Biochemist: The target is an aminotransferase from Roseateles, possibly just one domain of it.

Its sequence is: MNSVSTPTAAAAIIDVRQIPPSQRHGLIFQHFESLPIGAWFDLHSDHEPLPLKQQFQALWPGQFDWEVLEGGPQQWRLRIGRRPAGKSCCGCCGGAAN

The starting design is an 83-residue minibinder: SLFEREARAIAEEERRLIGQVPEEEQGAVTREANQKRLALADRYMKSPKTREAAKRLVRYIARTEGVAEEREERLARERAANQ

A model of the two together, with the target as the first chain:
């Protein structure tokens, strides 16, 4: 049973059952904010965290990946990756560039 | 500001409804209010002037949902233990 627990883990695994519920979302956000662009971490849960996804969509639209690795019914595993912000505003105003 | 007035209205309605339901249903009231807060934050996230306030509201949503979830887990354990 002890095989393959890890490729080279560049990313953390956060098991929400080990975190008091009142602190779960804040710690997850704090961890995400500390990630390098292109890095990711895995989230383990006993249910689908739809409110969390909605919060990521509001806070970091287009700046995160959300992949369900295992979707229940008793075990949920998610991979949350950090993406660069799309070039939404600062470079696009360039009348000079176009 | 209009954002602050709308956020206050959501909180006032939430507080009123919480006072009308048993403890076991209070988490659902908070979740409903937080869906409204999220929609509000999303509308005001587009403007640089209100974006930081909207982000603070999303973080508030996350904190209050965690508190409600913690209460619900405690109540579920107590009911199971008292069966």

What site does it sit on?

Structural biologist: A largely helical surface, formed by target residues in the stretches from P20 to E33 and from P51 to L59. The binder lays its third helix across it, with some support from the second. Every structure and outcome here is computed rather than measured.

Biochemist: Take the first candidate. Is predicted binding gained or reduced with R59Y in the binder?

Structural biologist: Gained, by a large margin. R59, on helix 3, forms a salt bridge with the target's E33. Tyrosine keeps that partner through a hydrogen bond and also rests against the target's G26 and F29. Its ring probably suits this nonpolar patch while its hydroxyl serves the nearby carboxylate. Elsewhere, binder E70 gains a hydrogen bond to the backbone of target S22, and binder M45 loses its contact with target A58. This candidate becomes the parent for further edits.

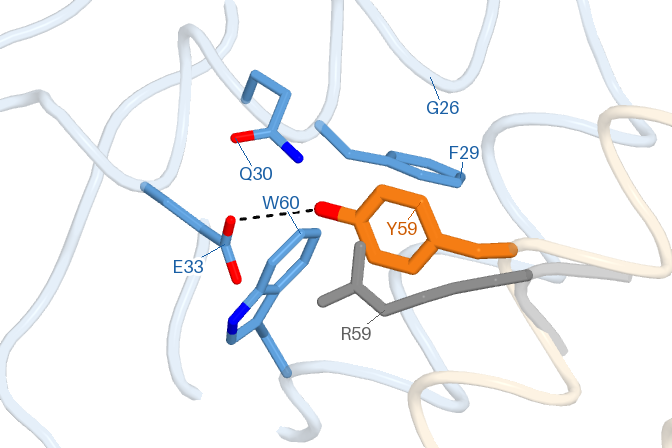
R59Y with target G26, F29, Q30, E33 and W60, showing the old side chain in gray, the new one in orange and target residues in blue. Dashes in these pictures mark polar contacts in a single prediction; the text counts only contacts that most of the models share.

Biochemist: Is the computed effect of G66M on affinity positive, negative, or null?

Structural biologist: Strongly negative. G66, on helix 3, only grazes the target's P21 and S22, and with methionine there the binder cannot be placed reliably. Having no side chain, glycine may let the helix approach the target closely. The parent keeps it.

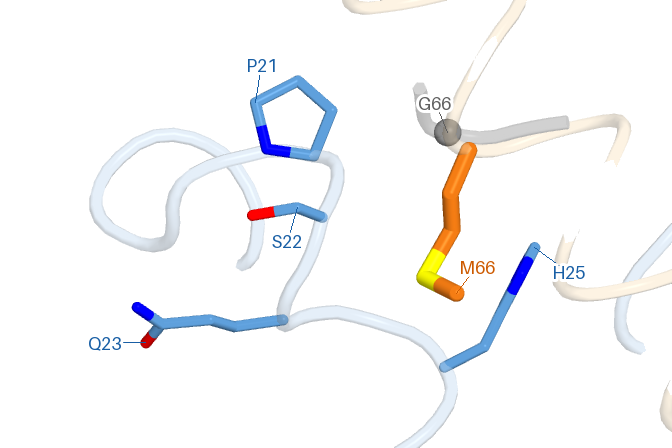
G66M beside target P21, S22, Q23 and H25.

Biochemist: Can Y59I be regarded as beneficial for engaging the target?

Structural biologist: No, it is predicted to be highly detrimental. The parent's tyrosine lies against target G26 and F29 and hydrogen-bonds to E33, whereas isoleucine yields no dependable complex. Hydrophobicity alone seems insufficient: a short, branched side chain supplies neither the flat ring nor the polar tip. Y59 stays.

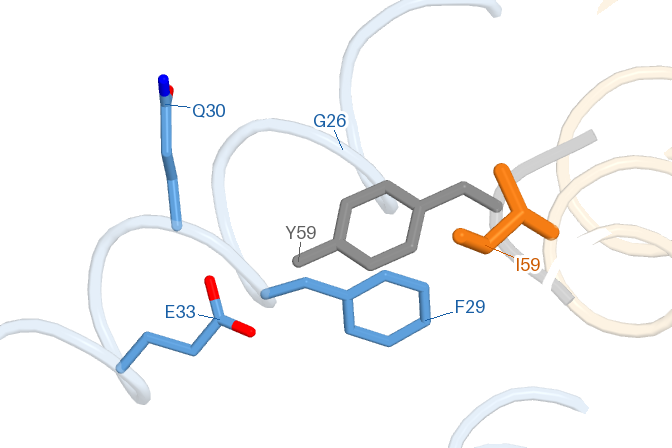
Y59I with target G26, F29, Q30 and E33.

Biochemist: True or false: R63E would boost the binder's affinity.

Structural biologist: False; predicted affinity goes down, so R63 stays. Both arginine and glutamate at this helix 3 position only brush the target's S22. Binder Y59 even gains a contact with target L59, so the contacts do not explain the decline.

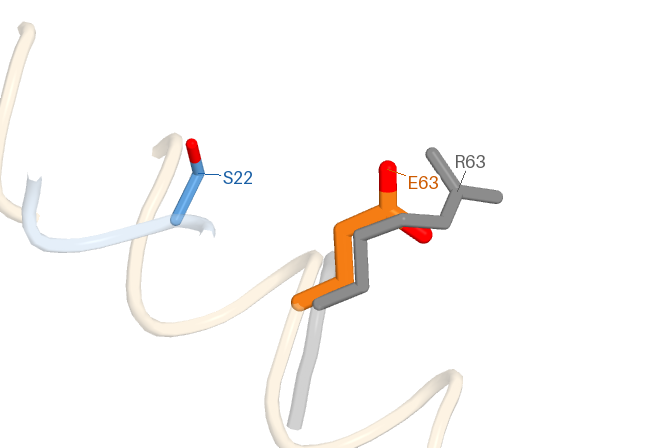
R63E near target S22.

Biochemist: Does G66L disrupt the binder's association with the target?

Structural biologist: Yes, modelled association is severely disrupted. Glycine's light touch on target P21 and S22 gives way to an uncertain binding arrangement. Leucine fares like methionine, which suggests there is too little room for a large hydrophobic side chain.

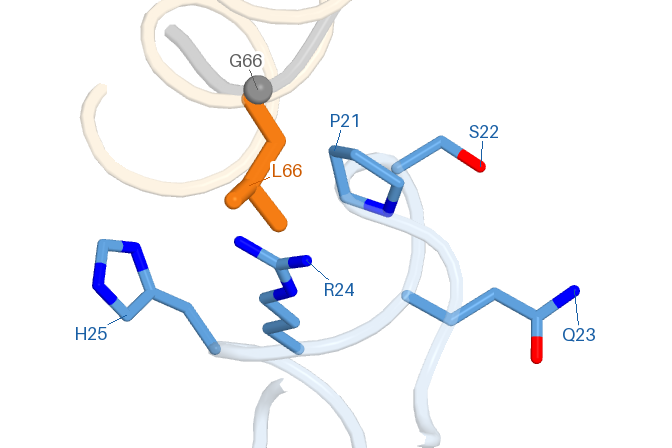
G66L alongside the target stretch from P21 to H25.

Biochemist: Is binding expected to be gained or reduced with I61M?

Structural biologist: Greatly reduced. I61, on helix 3, scarcely reaches the target's Q55. The longer methionine settles against it, and binder E65 picks up target P51. However, binder Y59 loses target G26, binder E69 loses target P21, and binder E70 gives up its hydrogen bond to the backbone of target S22. The new contacts may shift the helix at the expense of more useful ones. The parent is unchanged.

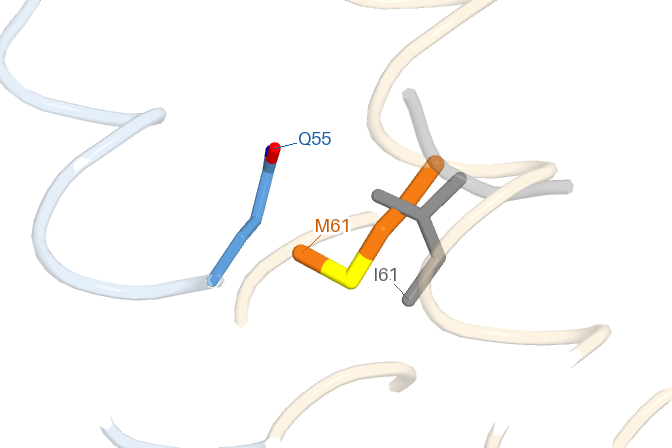
I61M beside target Q55.

Biochemist: Is the effect of V67E on affinity positive, negative, or null?

Structural biologist: Positive in the prediction. Valine at this helix 3 position makes only glancing contact with the target's S22, and so does glutamate, leaving the gain unexplained by contacts. A charged side chain may simply suit the watery edge of the interface better. This candidate becomes the parent, carrying R59Y/V67E.

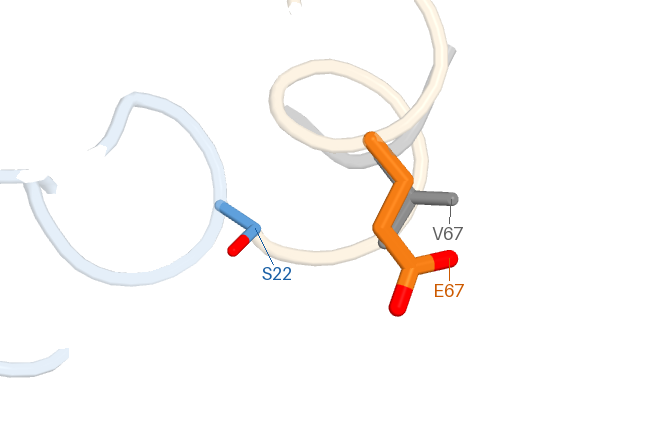
V67E near target S22.

Biochemist: Can E70D be considered beneficial for engagement?

Structural biologist: No, it is computed to be very detrimental. E70, on helix 3, lies against the target's P21 and S22 and hydrogen-bonds to the serine's side chain and backbone. Aspartate retains the P21 contact and the side-chain bond but loses the rest. Binder Y59 also trades target G26 for target L59. Since the charge is the same, the likely problem is that aspartate is a methylene shorter. E70 stays.

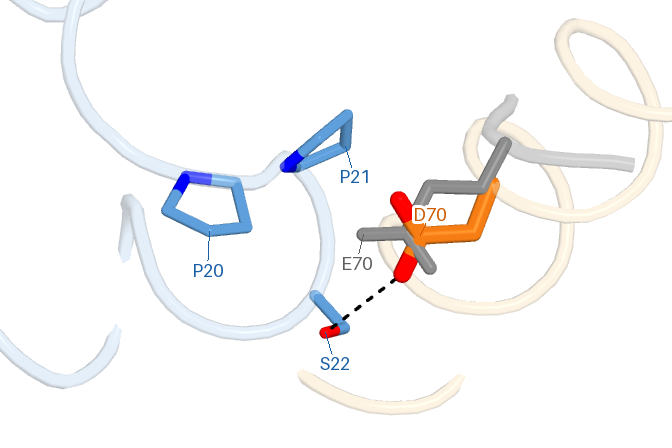
E70D with target P20, P21 and S22.

Biochemist: True or false: M45W would raise affinity for the target.

Structural biologist: False; expected affinity falls sharply. In the current parent, M45 reaches from helix 2 to the target's L59. With tryptophan, no trustworthy placement emerges. Its broad, rigid ring may not fit where a flexible methionine does, and the edit is dropped.

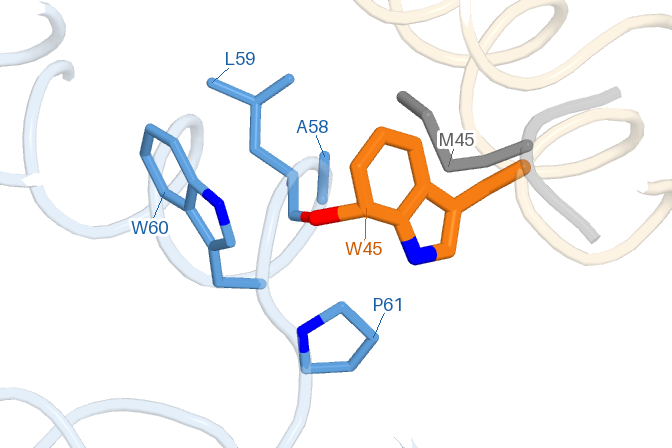
M45W beside target A58, L59, W60 and P61.

Biochemist: Does G66T disrupt association?

Structural biologist: Yes, predicted association suffers heavily. Where glycine skims target P21 and S22, threonine leaves the binder's position unresolved. It is smaller and more polar than methionine or leucine, yet fares similarly. The simplest inference is that all of them crowd a tight approach, so glycine remains.

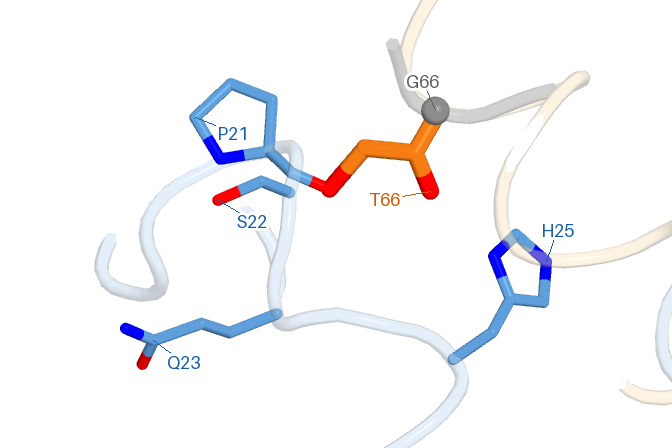
G66T with target P21, S22, Q23 and H25.

Biochemist: With E70K, is binding gained or reduced?

Structural biologist: Much reduced, according to the prediction. Glutamate's contacts with target P21 and S22 give way to a complex too uncertain to interpret. Lysine has length, but its positive amine cannot accept hydrogen bonds. Together with aspartate, it suggests that this position needs both reach and an acceptor. The parent keeps E70.

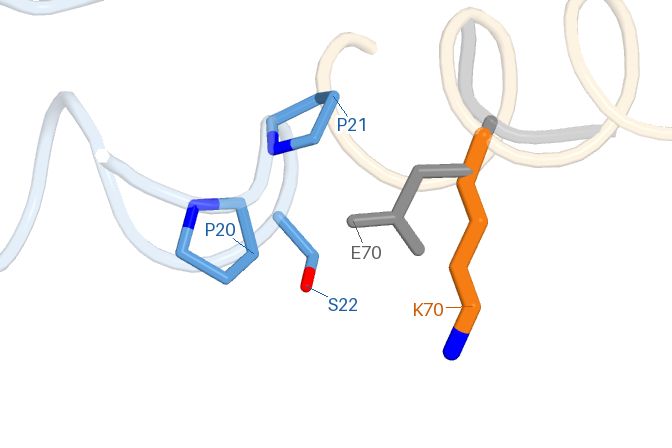
E70K beside target P20, P21 and S22.

Biochemist: Is the modelled effect of L38S positive, negative, or null?

Structural biologist: Negative, and large. In the parent, L38 on helix 2 touches the target's Q54 and A58 only lightly. Serine has no persistent target contact, and binder E69 loses its salt bridge to target R24. Leucine may help hold the binder's helices in position, a job for which a small polar residue is poorly suited. L38 stays.

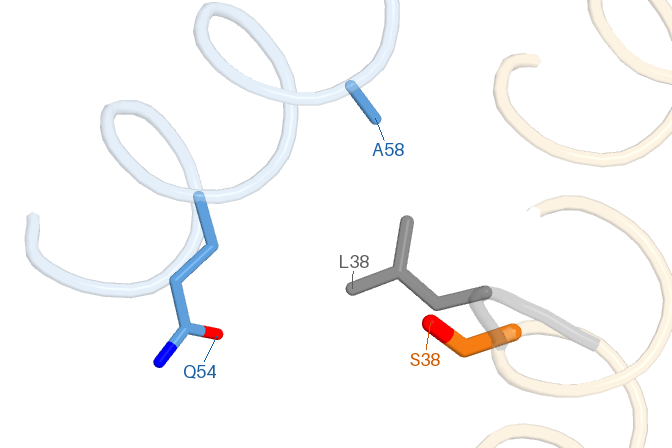
L38S with target Q54 and A58.

Biochemist: Would A62I count as beneficial for engaging the target?

Structural biologist: No, the prediction makes it strongly detrimental. A62, on helix 3, nestles against the target's H25 and F29, while the isoleucine candidate has no convincing docked arrangement. A methyl group probably fills the space beside those rings, and a branched side chain would force the surfaces apart. Alanine is retained.

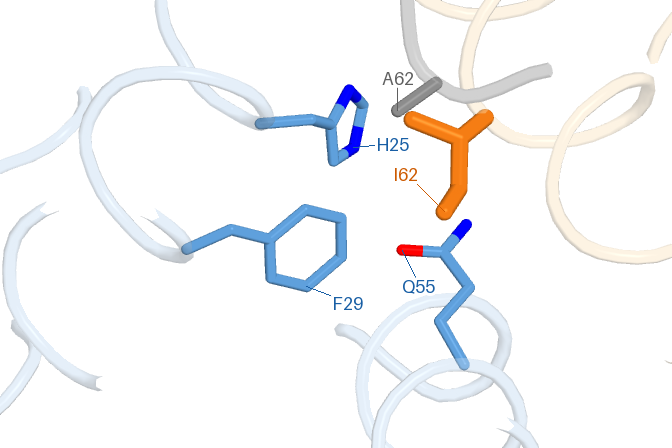
A62I among target H25, F29 and Q55.

Biochemist: True or false: E69F would boost affinity.

Structural biologist: False; computed affinity goes down. E69, on helix 3, leans on the target's P21 and forms a salt bridge with its R24. Phenylalanine preserves the proline contact but cannot supply the charge pairing, which probably accounts for the decline. The parent stands.

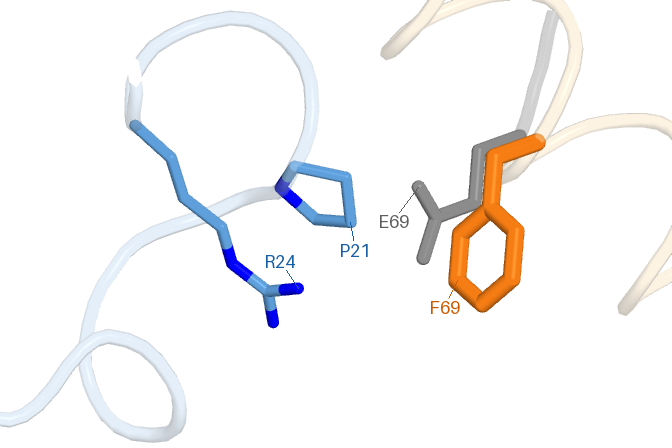
E69F beside target P21 and R24.

Biochemist: Does V58M disrupt the binder's association with the target?

Structural biologist: Yes, it is expected to disrupt it badly. V58, on helix 3, fits against the target's Q55 and L59, and with methionine the binding geometry becomes unreliable. Both are hydrophobic, so shape is the likelier issue, with the longer chain overfilling the space. V58 stays.

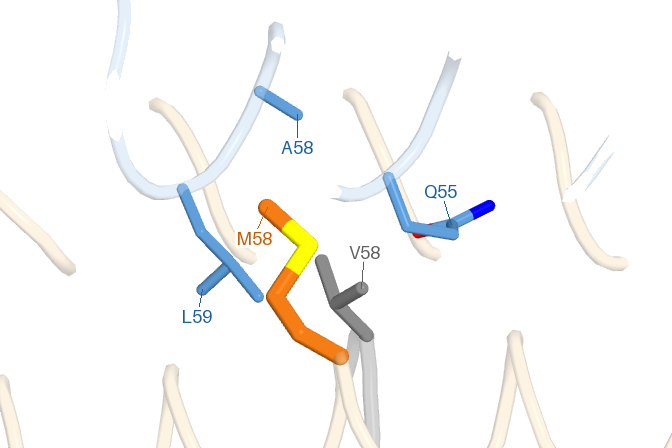
V58M with target Q55, A58 and L59.

Biochemist: Is predicted binding gained or reduced with E69R?

Structural biologist: Sharply reduced. Arginine still meets the target's P21, but the salt bridge to target R24 is replaced by positive charges close together. Target E33 also loses its salt bridge with binder K55 and its hydrogen bond with binder Y59. Repulsion plausibly explains why reversing the charge costs more than removing it with phenylalanine. E69 stays.

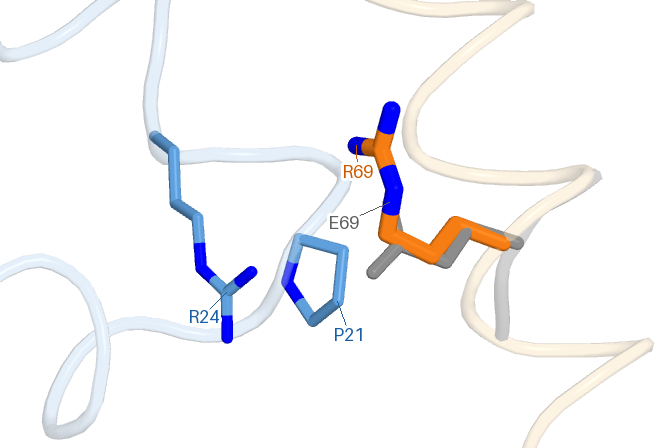
E69R near target P21 and R24.

Biochemist: Is the effect of R63L on affinity positive, negative, or null?

Structural biologist: Negative, as modelled. Leucine, like arginine, has only marginal contact with the target's S22, while binder E70 loses its close fit against that serine but keeps its hydrogen bonds. Since glutamate also does worse at position 63, arginine may support the local geometry indirectly, though the contacts show no shared cause.

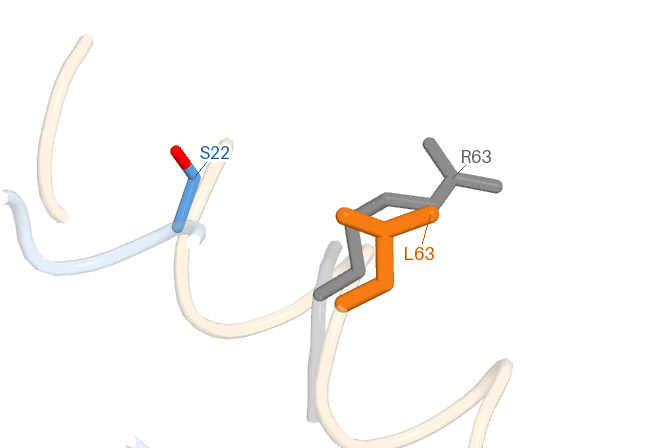
R63L beside target S22.

Biochemist: Which candidate ranks best overall?

Structural biologist: The one carrying R59Y/V67E. Its predicted binding is far better than the starting design's, and its interface is modelled with confidence.

Its sequence is: SLFEREARAIAEEERRLIGQVPEEEQGAVTREANQKRLALADRYMKSPKTREAAKRLVYYIARTEGEAEEREERLARERAANQ

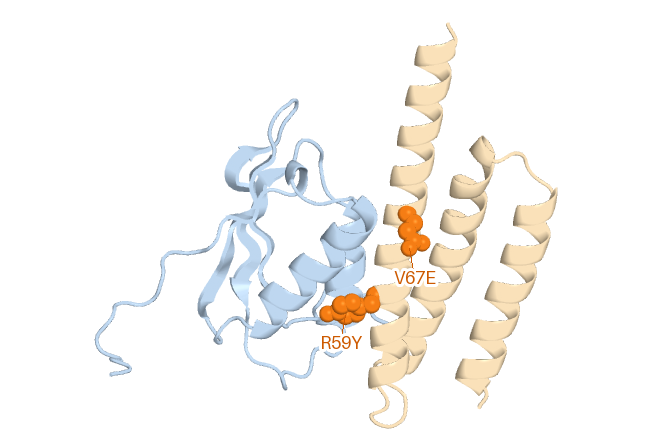
The whole final complex, with the target in pale blue, the binder in pale orange and the side chains changed by R59Y/V67E as orange spheres.

Biochemist: So what does this target want from a binder?

Structural biologist: The predictions favor a closely fitted helix with compact side chains in the middle of its contact face. On the binder, that means valine at 58 against target Q55 and L59, alanine at 62 against target H25 and F29, and glycine at 66 opposite target P21 and S22. Binder position 59 does best with tyrosine, whose ring and polar tip suit target G26, F29 and E33. Binder M45 and K55 cover target L59, and K55 also pairs with target E33.

Farther along, they favor glutamate at binder position 69 to pair with target R24, and at 70 to reach the side chain and backbone of target S22. The binder's L38, R63 and E67 are preferred too, despite little direct contact.

They argue against adding bulk at binder positions 45, 58, 62 or 66, shortening the side chain at 70, or putting positive charge at 69 or 70. They also favor isoleucine over methionine at 61, where a closer local contact comes with losses elsewhere along the helix.